Mutating a minibinder against reactive intermediate/imine deaminase

The target was reactive intermediate/imine deaminase: MIVTDPLGKVSESAKSRSVKKVETSGAPRAIGPYSQAVSAGDFLFVSGQIALDPGTGELIKGAIREQTERVLANISAILEAAGLGFNDVVKSEVFLKNMGDFNGMNEVYEARFSGPAKPARYAVEVASLPRGALVEISCTAFAGNA

The starting binder was: MAYKSNLSKEQLEKLREFYEKNDSADVAIRNLLRKLARAKTEEEAEKIFAQISKRIRKDVGKFAPSDIAELEEILA

This is the structural model for those sequences.
């Protein structure tokens, strides 16, 4: 005799509804009133990253390609701390100090966002970025079923 | 705790339900279980499962004894 499901009840209040911080030493620590990322429902919201070295907290030396590589490595570490990867990102926001750097940024970006369903994106030129950074990228990832 | 190299579909669904309902649960394990359900190749599934197994061993101390017993029964 197969026993019927004794746990046929699930209350909405028993499901995880909390906003949870996600953090890792593989990305620059949050210095200020923000988290590296927060998980809410099926979504992960990743704070904007600039090309800070996660160990020293200093902006790396380099032009747009080197800084974009560092930014995406920082994002990668945060995504991995949440069990996610670049193919789970559904929206990204790119902020450039100089729009003339778009192609250099985009080449590095394309190598990381290589899946068939690339995230929605905008890219804009801004008056300035923290620490004199050349690029800042933020993103939102989705962990739900397809 | 010893894990099989393959969990049954029933065990995986119960494990997913456990992690979905528990506020103390690691965000990464919950998300990895969702990714495992979507894996399209054996190689992909094996990599995801290895990450799950590693993280479960670190996560167990967050749960009440009754939740630990439930988890152990699922994984038996």
């Amino acid at each position: 005799m197969i026993v019927t499901d004794p746990l046929g009840k699930v209350s909405e209040s028993a499901k995880s509804r909390s906003v949870k911080k996600v953090e890792t030493s593989g990305a620059p620590r949050a210095i200020g009133p923000y988290s590296q990322a927060v998980s809410a429902g099926d979504f992960l919201f990743v704070s904007g990253q600039i090309a800070l070295d996660p160990g020293t907290g200093e902006l790396i030396k380099g032009a747009i390609r080197e800084q974009t590589e560092r930014v995406l490595a920082n994002i990668s570490a945060i995504l991995e701390a949440a069990g996610l990867g670049f193919n789970d990102v559904v929206k990204s926001e790119v902020f450039l100090k100089n729009m003339g750097d778009f192609n250099g940024m985009n080449e590095v970006y394309e190598a990381r966002f290589s899946g068939p369903a690339k995230p929605a994106r905008y890219a804009v030129e801004v008056a300035s970025l923290p620490r004199g950074a050349l690029v800042e990228i933020s993103c939102t990832a989705f962990a739900g079923n397809a | 705790m010893a894990y099989k190299s393959n969990l049954s579909k029933e065990q995986l669904e119960k494990l997913r339900e456990f992690y979905e309902k528990n506020d103390s649960a690691d965000v990464a394990i919950r998300n990895l279980l969702r990714k495992l359900a979507r894996a399209k190749t054996e190689e992909e599934a094996e990599k995801i499962f290895a990450q799950i197994s590693k993280r479960i061993r670190k996560d167990v101390g967050k749960f009440a004894p009754s939740d630990i017993a439930e988890l152990e029964e699922i994984l038996a």

What each mutation did was judged from a computed score of the predicted interface, so neither structures nor outcomes were measured.

Round 1. We begin with p.Arg16Met in the binder's first helix, which ranked level with the starting design. Neither arginine nor methionine kept a lasting contact with the target. Binder Lys35 gained a hydrogen bond to the backbone of target Gly83, to no evident benefit, and the starting design remained the parent.

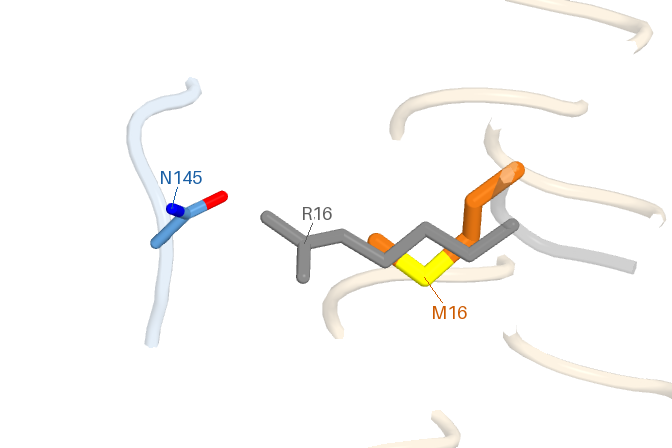
The p.Arg16Met site is shown with target Asn145, with the old side chain gray, the new one orange and the target blue. Throughout, dashed lines are the polar contacts of just the one model drawn; a bond that most other predictions lack is treated as absent in the text.

Round 2. With p.Asp26Leu and p.Asn31Phe, both in helix 2, the modelled interface improved. Binder Asn31 had hydrogen-bonded to the backbone of target Ala82 and rested against Leu84 and Ala143. Phenylalanine gave up that bond but spread across target Ser39, Asp42, Leu44, Ala82, Leu84 and Ala143, a largely nonpolar patch that plausibly suited an aromatic ring. Leu26 only grazed target Lys20, where Asp26 had made no steady contact. The binder also shifted: its Asp23 and Ala25 lost backbone hydrogen bonds to target Lys20, Asp23 formed a salt bridge with that lysine, and Ser24 bonded to the backbone of target Glu23. Neither mutation was tested alone, and both were carried forward.

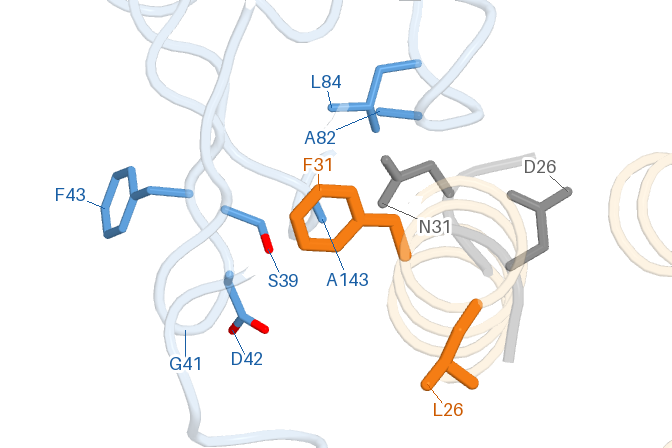
Mutations p.Asn31Phe and p.Asp26Leu are shown with target residues including Ser39, Asp42, Ala82, Leu84 and Ala143.

Round 3. The combination of p.Ser24Ile, p.Ala39Val and p.Glu72Tyr ranked far worse than the parent. Binder Ser24 had bonded to the backbone of target Glu23, loop residue Ala39 had no regular partner, and Glu72 in helix 4 had brushed target Thr4, Asp5 and Lys9. Losing the serine hydroxyl may have mattered, but the variant could not be placed reliably on the target, so the cause stayed open. It was dropped.

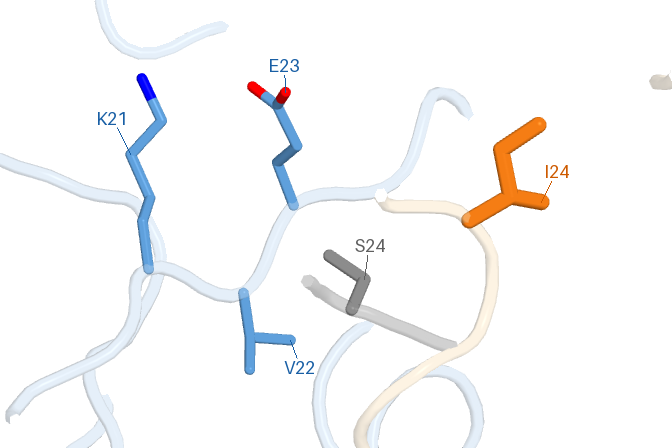
Mutation p.Ser24Ile is overlaid on the parent's pose beside target Lys21, Val22 and Glu23.

Round 4. In helix 3, p.Glu44Gln left the score about the same. The binder shifted, and glutamine just reached target Ala146, whereas glutamate had made no stable contact. The parent was kept.

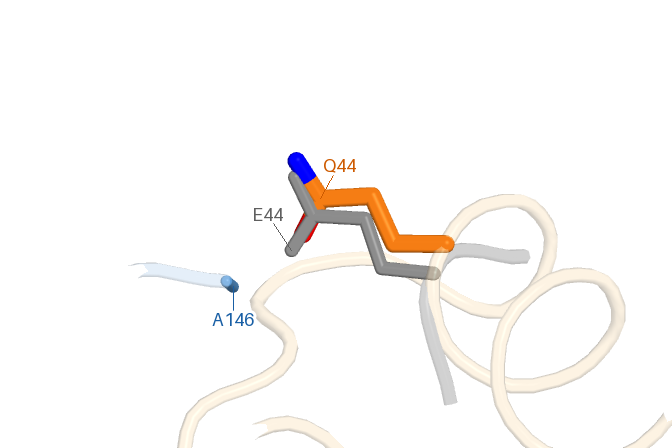
Mutation p.Glu44Gln is shown with target Ala146.

Round 5. The loop mutation p.Phe63Asp was superior by the score and entered the parent. Neither residue engaged the target consistently, and binder Arg34 stopped packing against target Asp42. The contacts did not explain the gain.

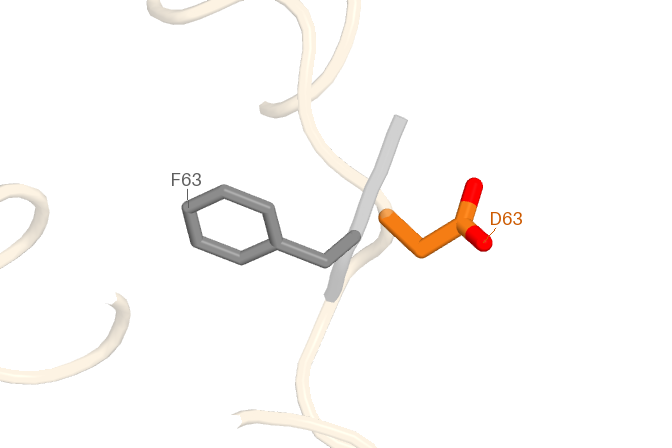
Mutation p.Phe63Asp is shown with no target residue near enough to draw.

Round 6. Near the binder's two ends, p.Ala2Ile and p.Ala76Leu made no appreciable difference to the ranking. Position 2 found no steady partner either way, and Leu76 merely extended a glancing contact with target Lys15 to include Ser16. Neither mutation was retained.

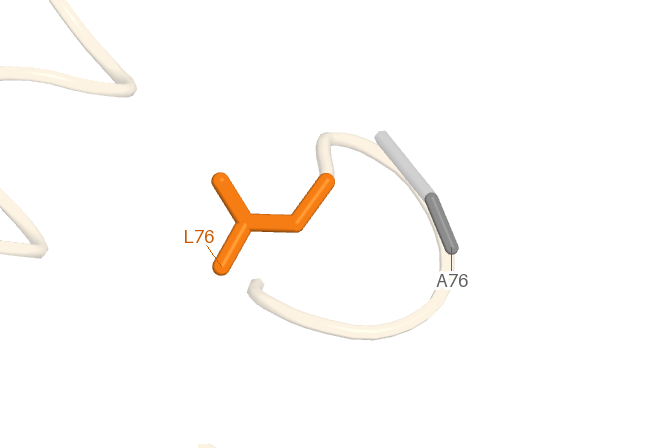
Mutation p.Ala76Leu is shown with no target residue in drawing range.

Round 7. On its own, p.Ser24Trp was predicted to diminish binding greatly. In helix 2, the serine had nestled against target Val22 while hydrogen-bonding to the backbone of Glu23. Tryptophan lost both interactions and only skimmed target Lys21, Glu23 and Ala81, suggesting that this site suited a small polar side chain able to approach the backbone. Serine stayed.

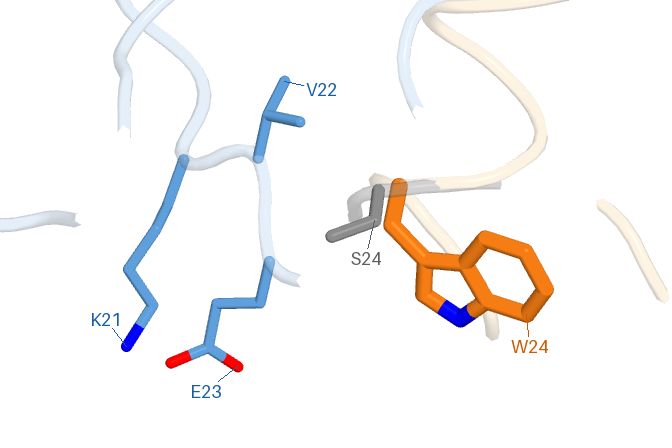
Mutation p.Ser24Trp is shown with target Lys21, Val22 and Glu23.

Round 8. Under p.Asp23Gln, p.Arg38Gln and p.Arg55Met, the modelled interface deteriorated sharply. Binder Gln23 still lay against target Lys20 but exchanged the salt bridge for a hydrogen bond to the backbone of Lys21. Gln38 preserved the arginine's packing against target Gly144. In helix 3, Met55 lost the arginine's bond to the backbone of target Ala81 and only brushed Glu80 and Gly83. Either lost polar interaction could have contributed, and the set was discarded.

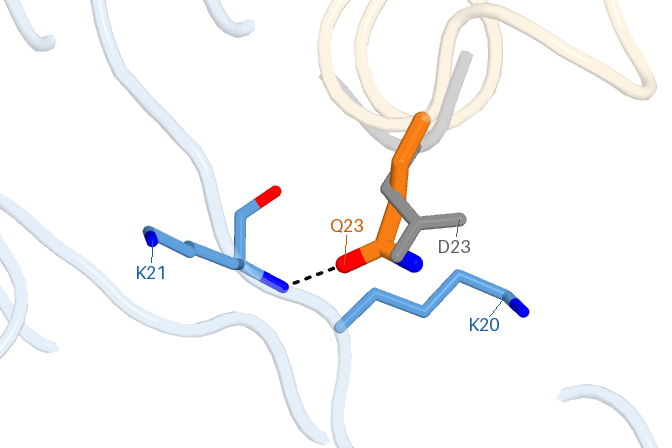
Mutation p.Asp23Gln is shown with target Lys20 and Lys21.

Round 9. Together, p.Glu17Ala in helix 1 and p.Gln51Asn in helix 3 ranked better, and both were adopted. Neither position held a target contact before or after. Elsewhere, binder Ser24 lost its packing against target Val22, and binder Arg55 its bond to the backbone of target Ala81. These changes offered no clear reason for the improvement.

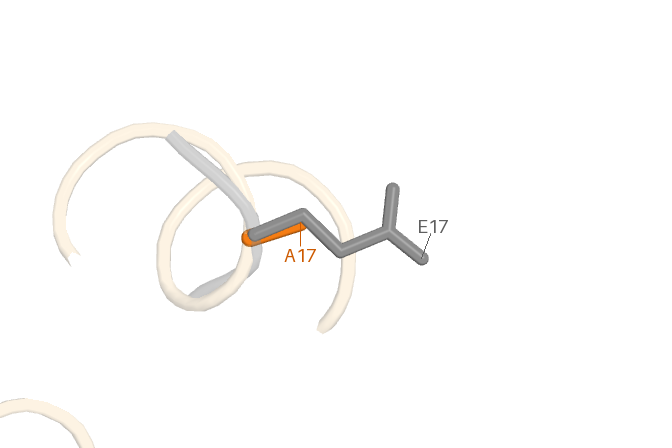
Mutation p.Glu17Ala is shown with no target residue close enough to include.

Round 10. With p.Ile29Ala and p.Ala37Ser in helix 2, plus p.Lys62Ser in a loop, the modelled interface improved. None of these positions steadily touched the target in either form, although binder Arg34 regained its packing against target Asp42. The effect may have been indirect and could not be assigned to one mutation. This variant became the parent.

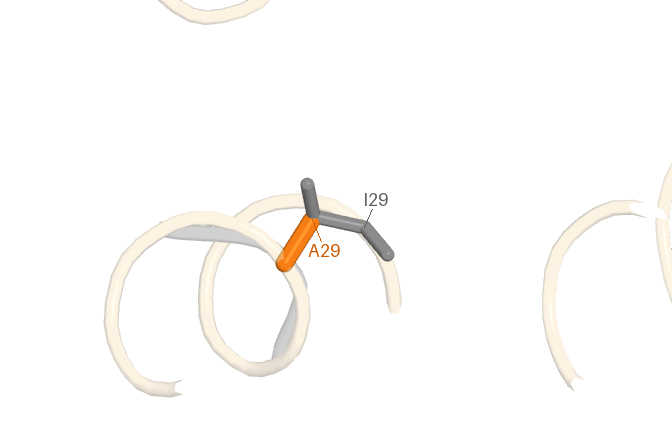
Mutation p.Ile29Ala is shown with no target residue nearby.

Round 11. A variant carrying p.Asp23Thr, p.Ser24Glu and p.Lys35Arg was far inferior by the score. In the parent, these helix 2 residues had supplied, respectively, a salt bridge to target Lys20, a bond to the backbone of Glu23 and a salt bridge to Asp88. Arginine kept the positive charge, so the other substitutions seemed likelier causes, but no trustworthy placement emerged to check this. The parent stood.

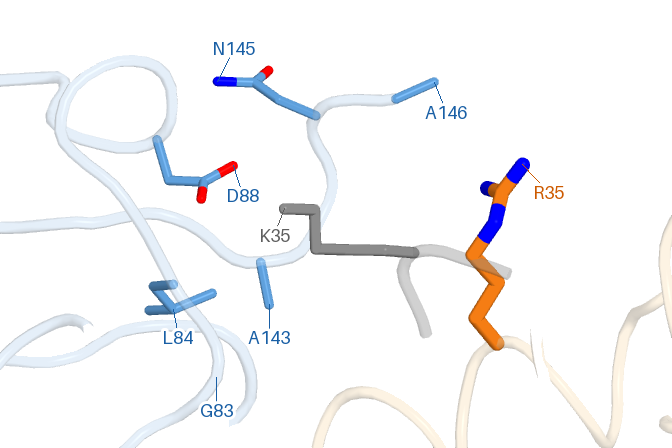
Mutation p.Lys35Arg is overlaid on the parent's pose with target residues including Gly83, Leu84, Asp88 and Asn145.

Round 12. The set p.Leu26Gln, p.Lys35Ile and p.Arg38His ranked much worse and was dropped. Binder Leu26 had only grazed target Lys20, but Lys35 had paired with target Asp88, and Arg38 had packed against target Gly144 and bonded to its backbone. Isoleucine cannot form a salt bridge, which offered one possible explanation, though the new contacts were too uncertain to read.

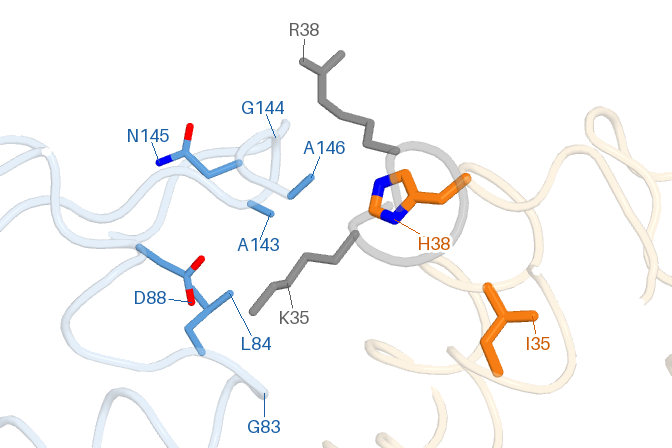
Mutations p.Lys35Ile and p.Arg38His are overlaid on the parent's pose with target residues including Asp88, Ala143 and Gly144.

Round 13. The mutation p.Glu44Asp was roughly neutral by the score. The shorter side chain lost the faint touch that Glu44 now made with target Ala146. As in round 4, this position seemed to matter little, and the parent was unchanged.

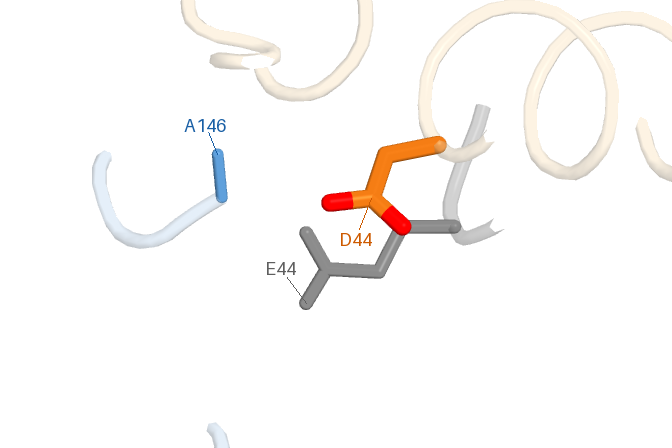
Mutation p.Glu44Asp is shown with target Ala146.

Round 14. Pairing p.Val27Ser with p.Arg38Thr was predicted to diminish binding severely. Binder Val27 had sat against target Lys20, Val22 and Ser39, while Arg38 had reached target Gly144. Serine offers less nonpolar surface and threonine less reach, so either might have been responsible. The variant had no dependable position on the target and was set aside.

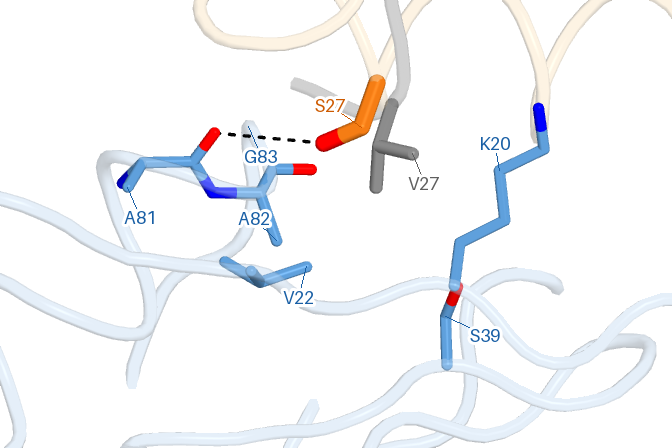
Mutation p.Val27Ser is shown with target residues including Lys20, Val22, Ser39 and Ala82.

Round 15. Tested alone, p.Asp23Gln ranked far worse than the parent. Glutamine again bonded to the backbone of target Lys21, while the aspartate's salt bridge and packing with target Lys20 disappeared. This mutation was therefore enough for a large loss, probably because a neutral amide could not replace the charge pairing. Aspartate was retained.

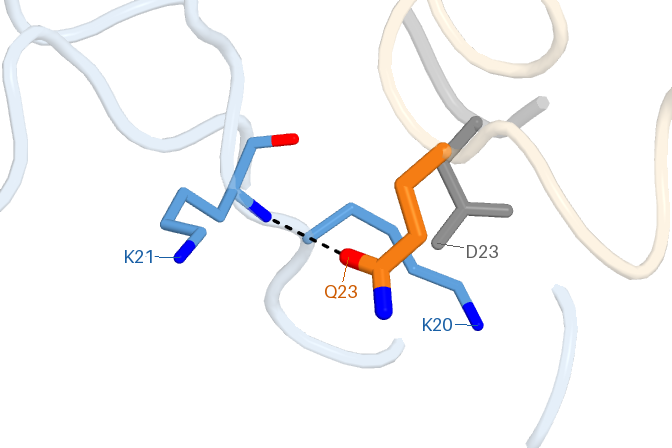
Mutation p.Asp23Gln is shown beside target Lys20 and Lys21.

Round 16. With p.Ser24Leu, p.Phe31Arg and p.Arg38Lys, the modelled interface deteriorated markedly. The parent's residues had engaged the backbone of target Glu23, the patch around Leu44 and Leu84, and Gly144, respectively. A charge on that largely nonpolar patch would probably be costly, but with simultaneous changes and no reliable bound arrangement, the cause could not be isolated. None was kept.

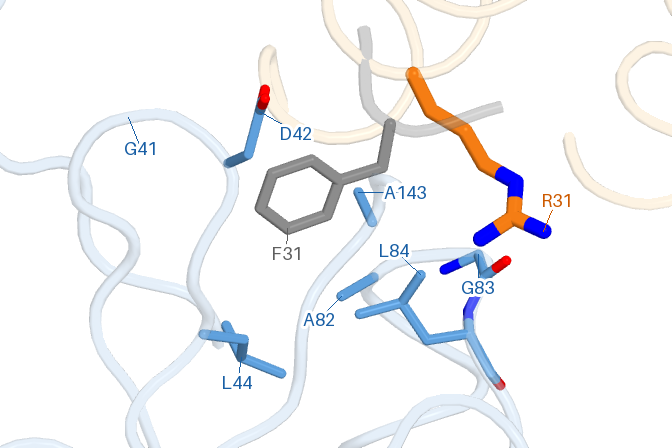
Mutation p.Phe31Arg is overlaid on the parent's pose with target residues including Asp42, Leu44, Leu84 and Ala143.

Round 17. The neighbouring mutations p.Phe31Leu and p.Leu32Val proved greatly inferior by the score. Binder Phe31 had covered the patch around target Leu44, Ala82 and Leu84, and Leu32 had lain against target Gly83. Both replacements were nonpolar but smaller, hinting that size and shape mattered too; valine is also less suited to a helix. The prediction did not settle on a credible complex, and the parent remained.

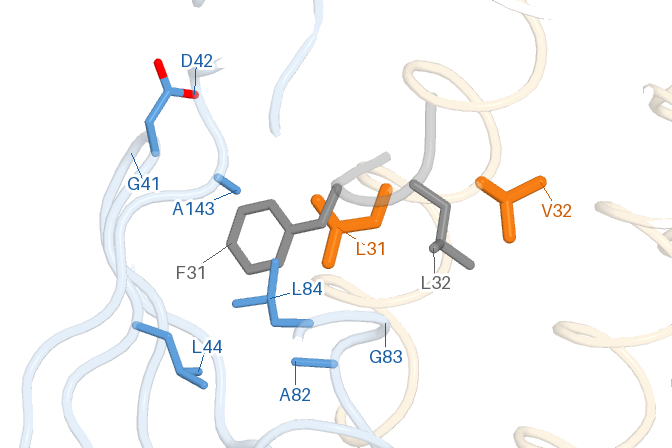
Mutations p.Phe31Leu and p.Leu32Val are shown with target residues including Leu44, Ala82, Gly83 and Leu84.

The best design was the one from round 10, which ranked far better than the start and had a confidently predicted interface. It carried p.Glu17Ala, p.Asp26Leu, p.Ile29Ala, p.Asn31Phe, p.Ala37Ser, p.Gln51Asn, p.Lys62Ser and p.Phe63Asp.

Its sequence was: MAYKSNLSKEQLEKLRAFYEKNDSALVAARFLLRKLSRAKTEEEAEKIFANISKRIRKDVGSDAPSDIAELEEILA

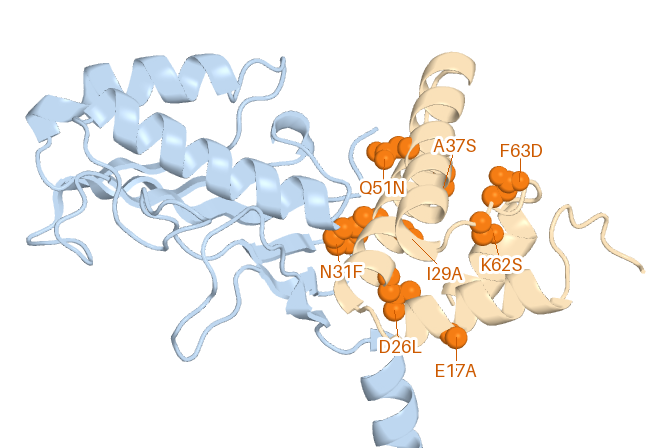
The final complex is shown with the target pale blue, the binder pale orange and side chains differing from the start as orange spheres.

So what did this target want from a binder? The predictions favored an interface carried by helix 2, with a nonpolar centre. There, aromatic Phe31 covered the patch around target Leu44, Ala82, Leu84 and Ala143, flanked by binder Val27, Ala28 and Leu32 against target Val22, Ala82 and Gly83, respectively. At one end, they favored an acidic Asp23 facing target Lys20 and a small, hydrogen-bonding Ser24 beside the backbone of target Glu23, both supported by single mutations. At the other, basic Arg34 and Lys35 paired with target Asp42 and Asp88, and the long Arg38 reached target Gly144. From helix 3, Arg55 bonded to the backbone of target Glu80. None of these basic residues was tested individually.

The predictions argued against neutralizing position 23 or putting bulk at 24 and, less directly, against shrinking the nonpolar centre or making it polar. Some changes away from the interface were also favored, but the contacts gave no rule for choosing them.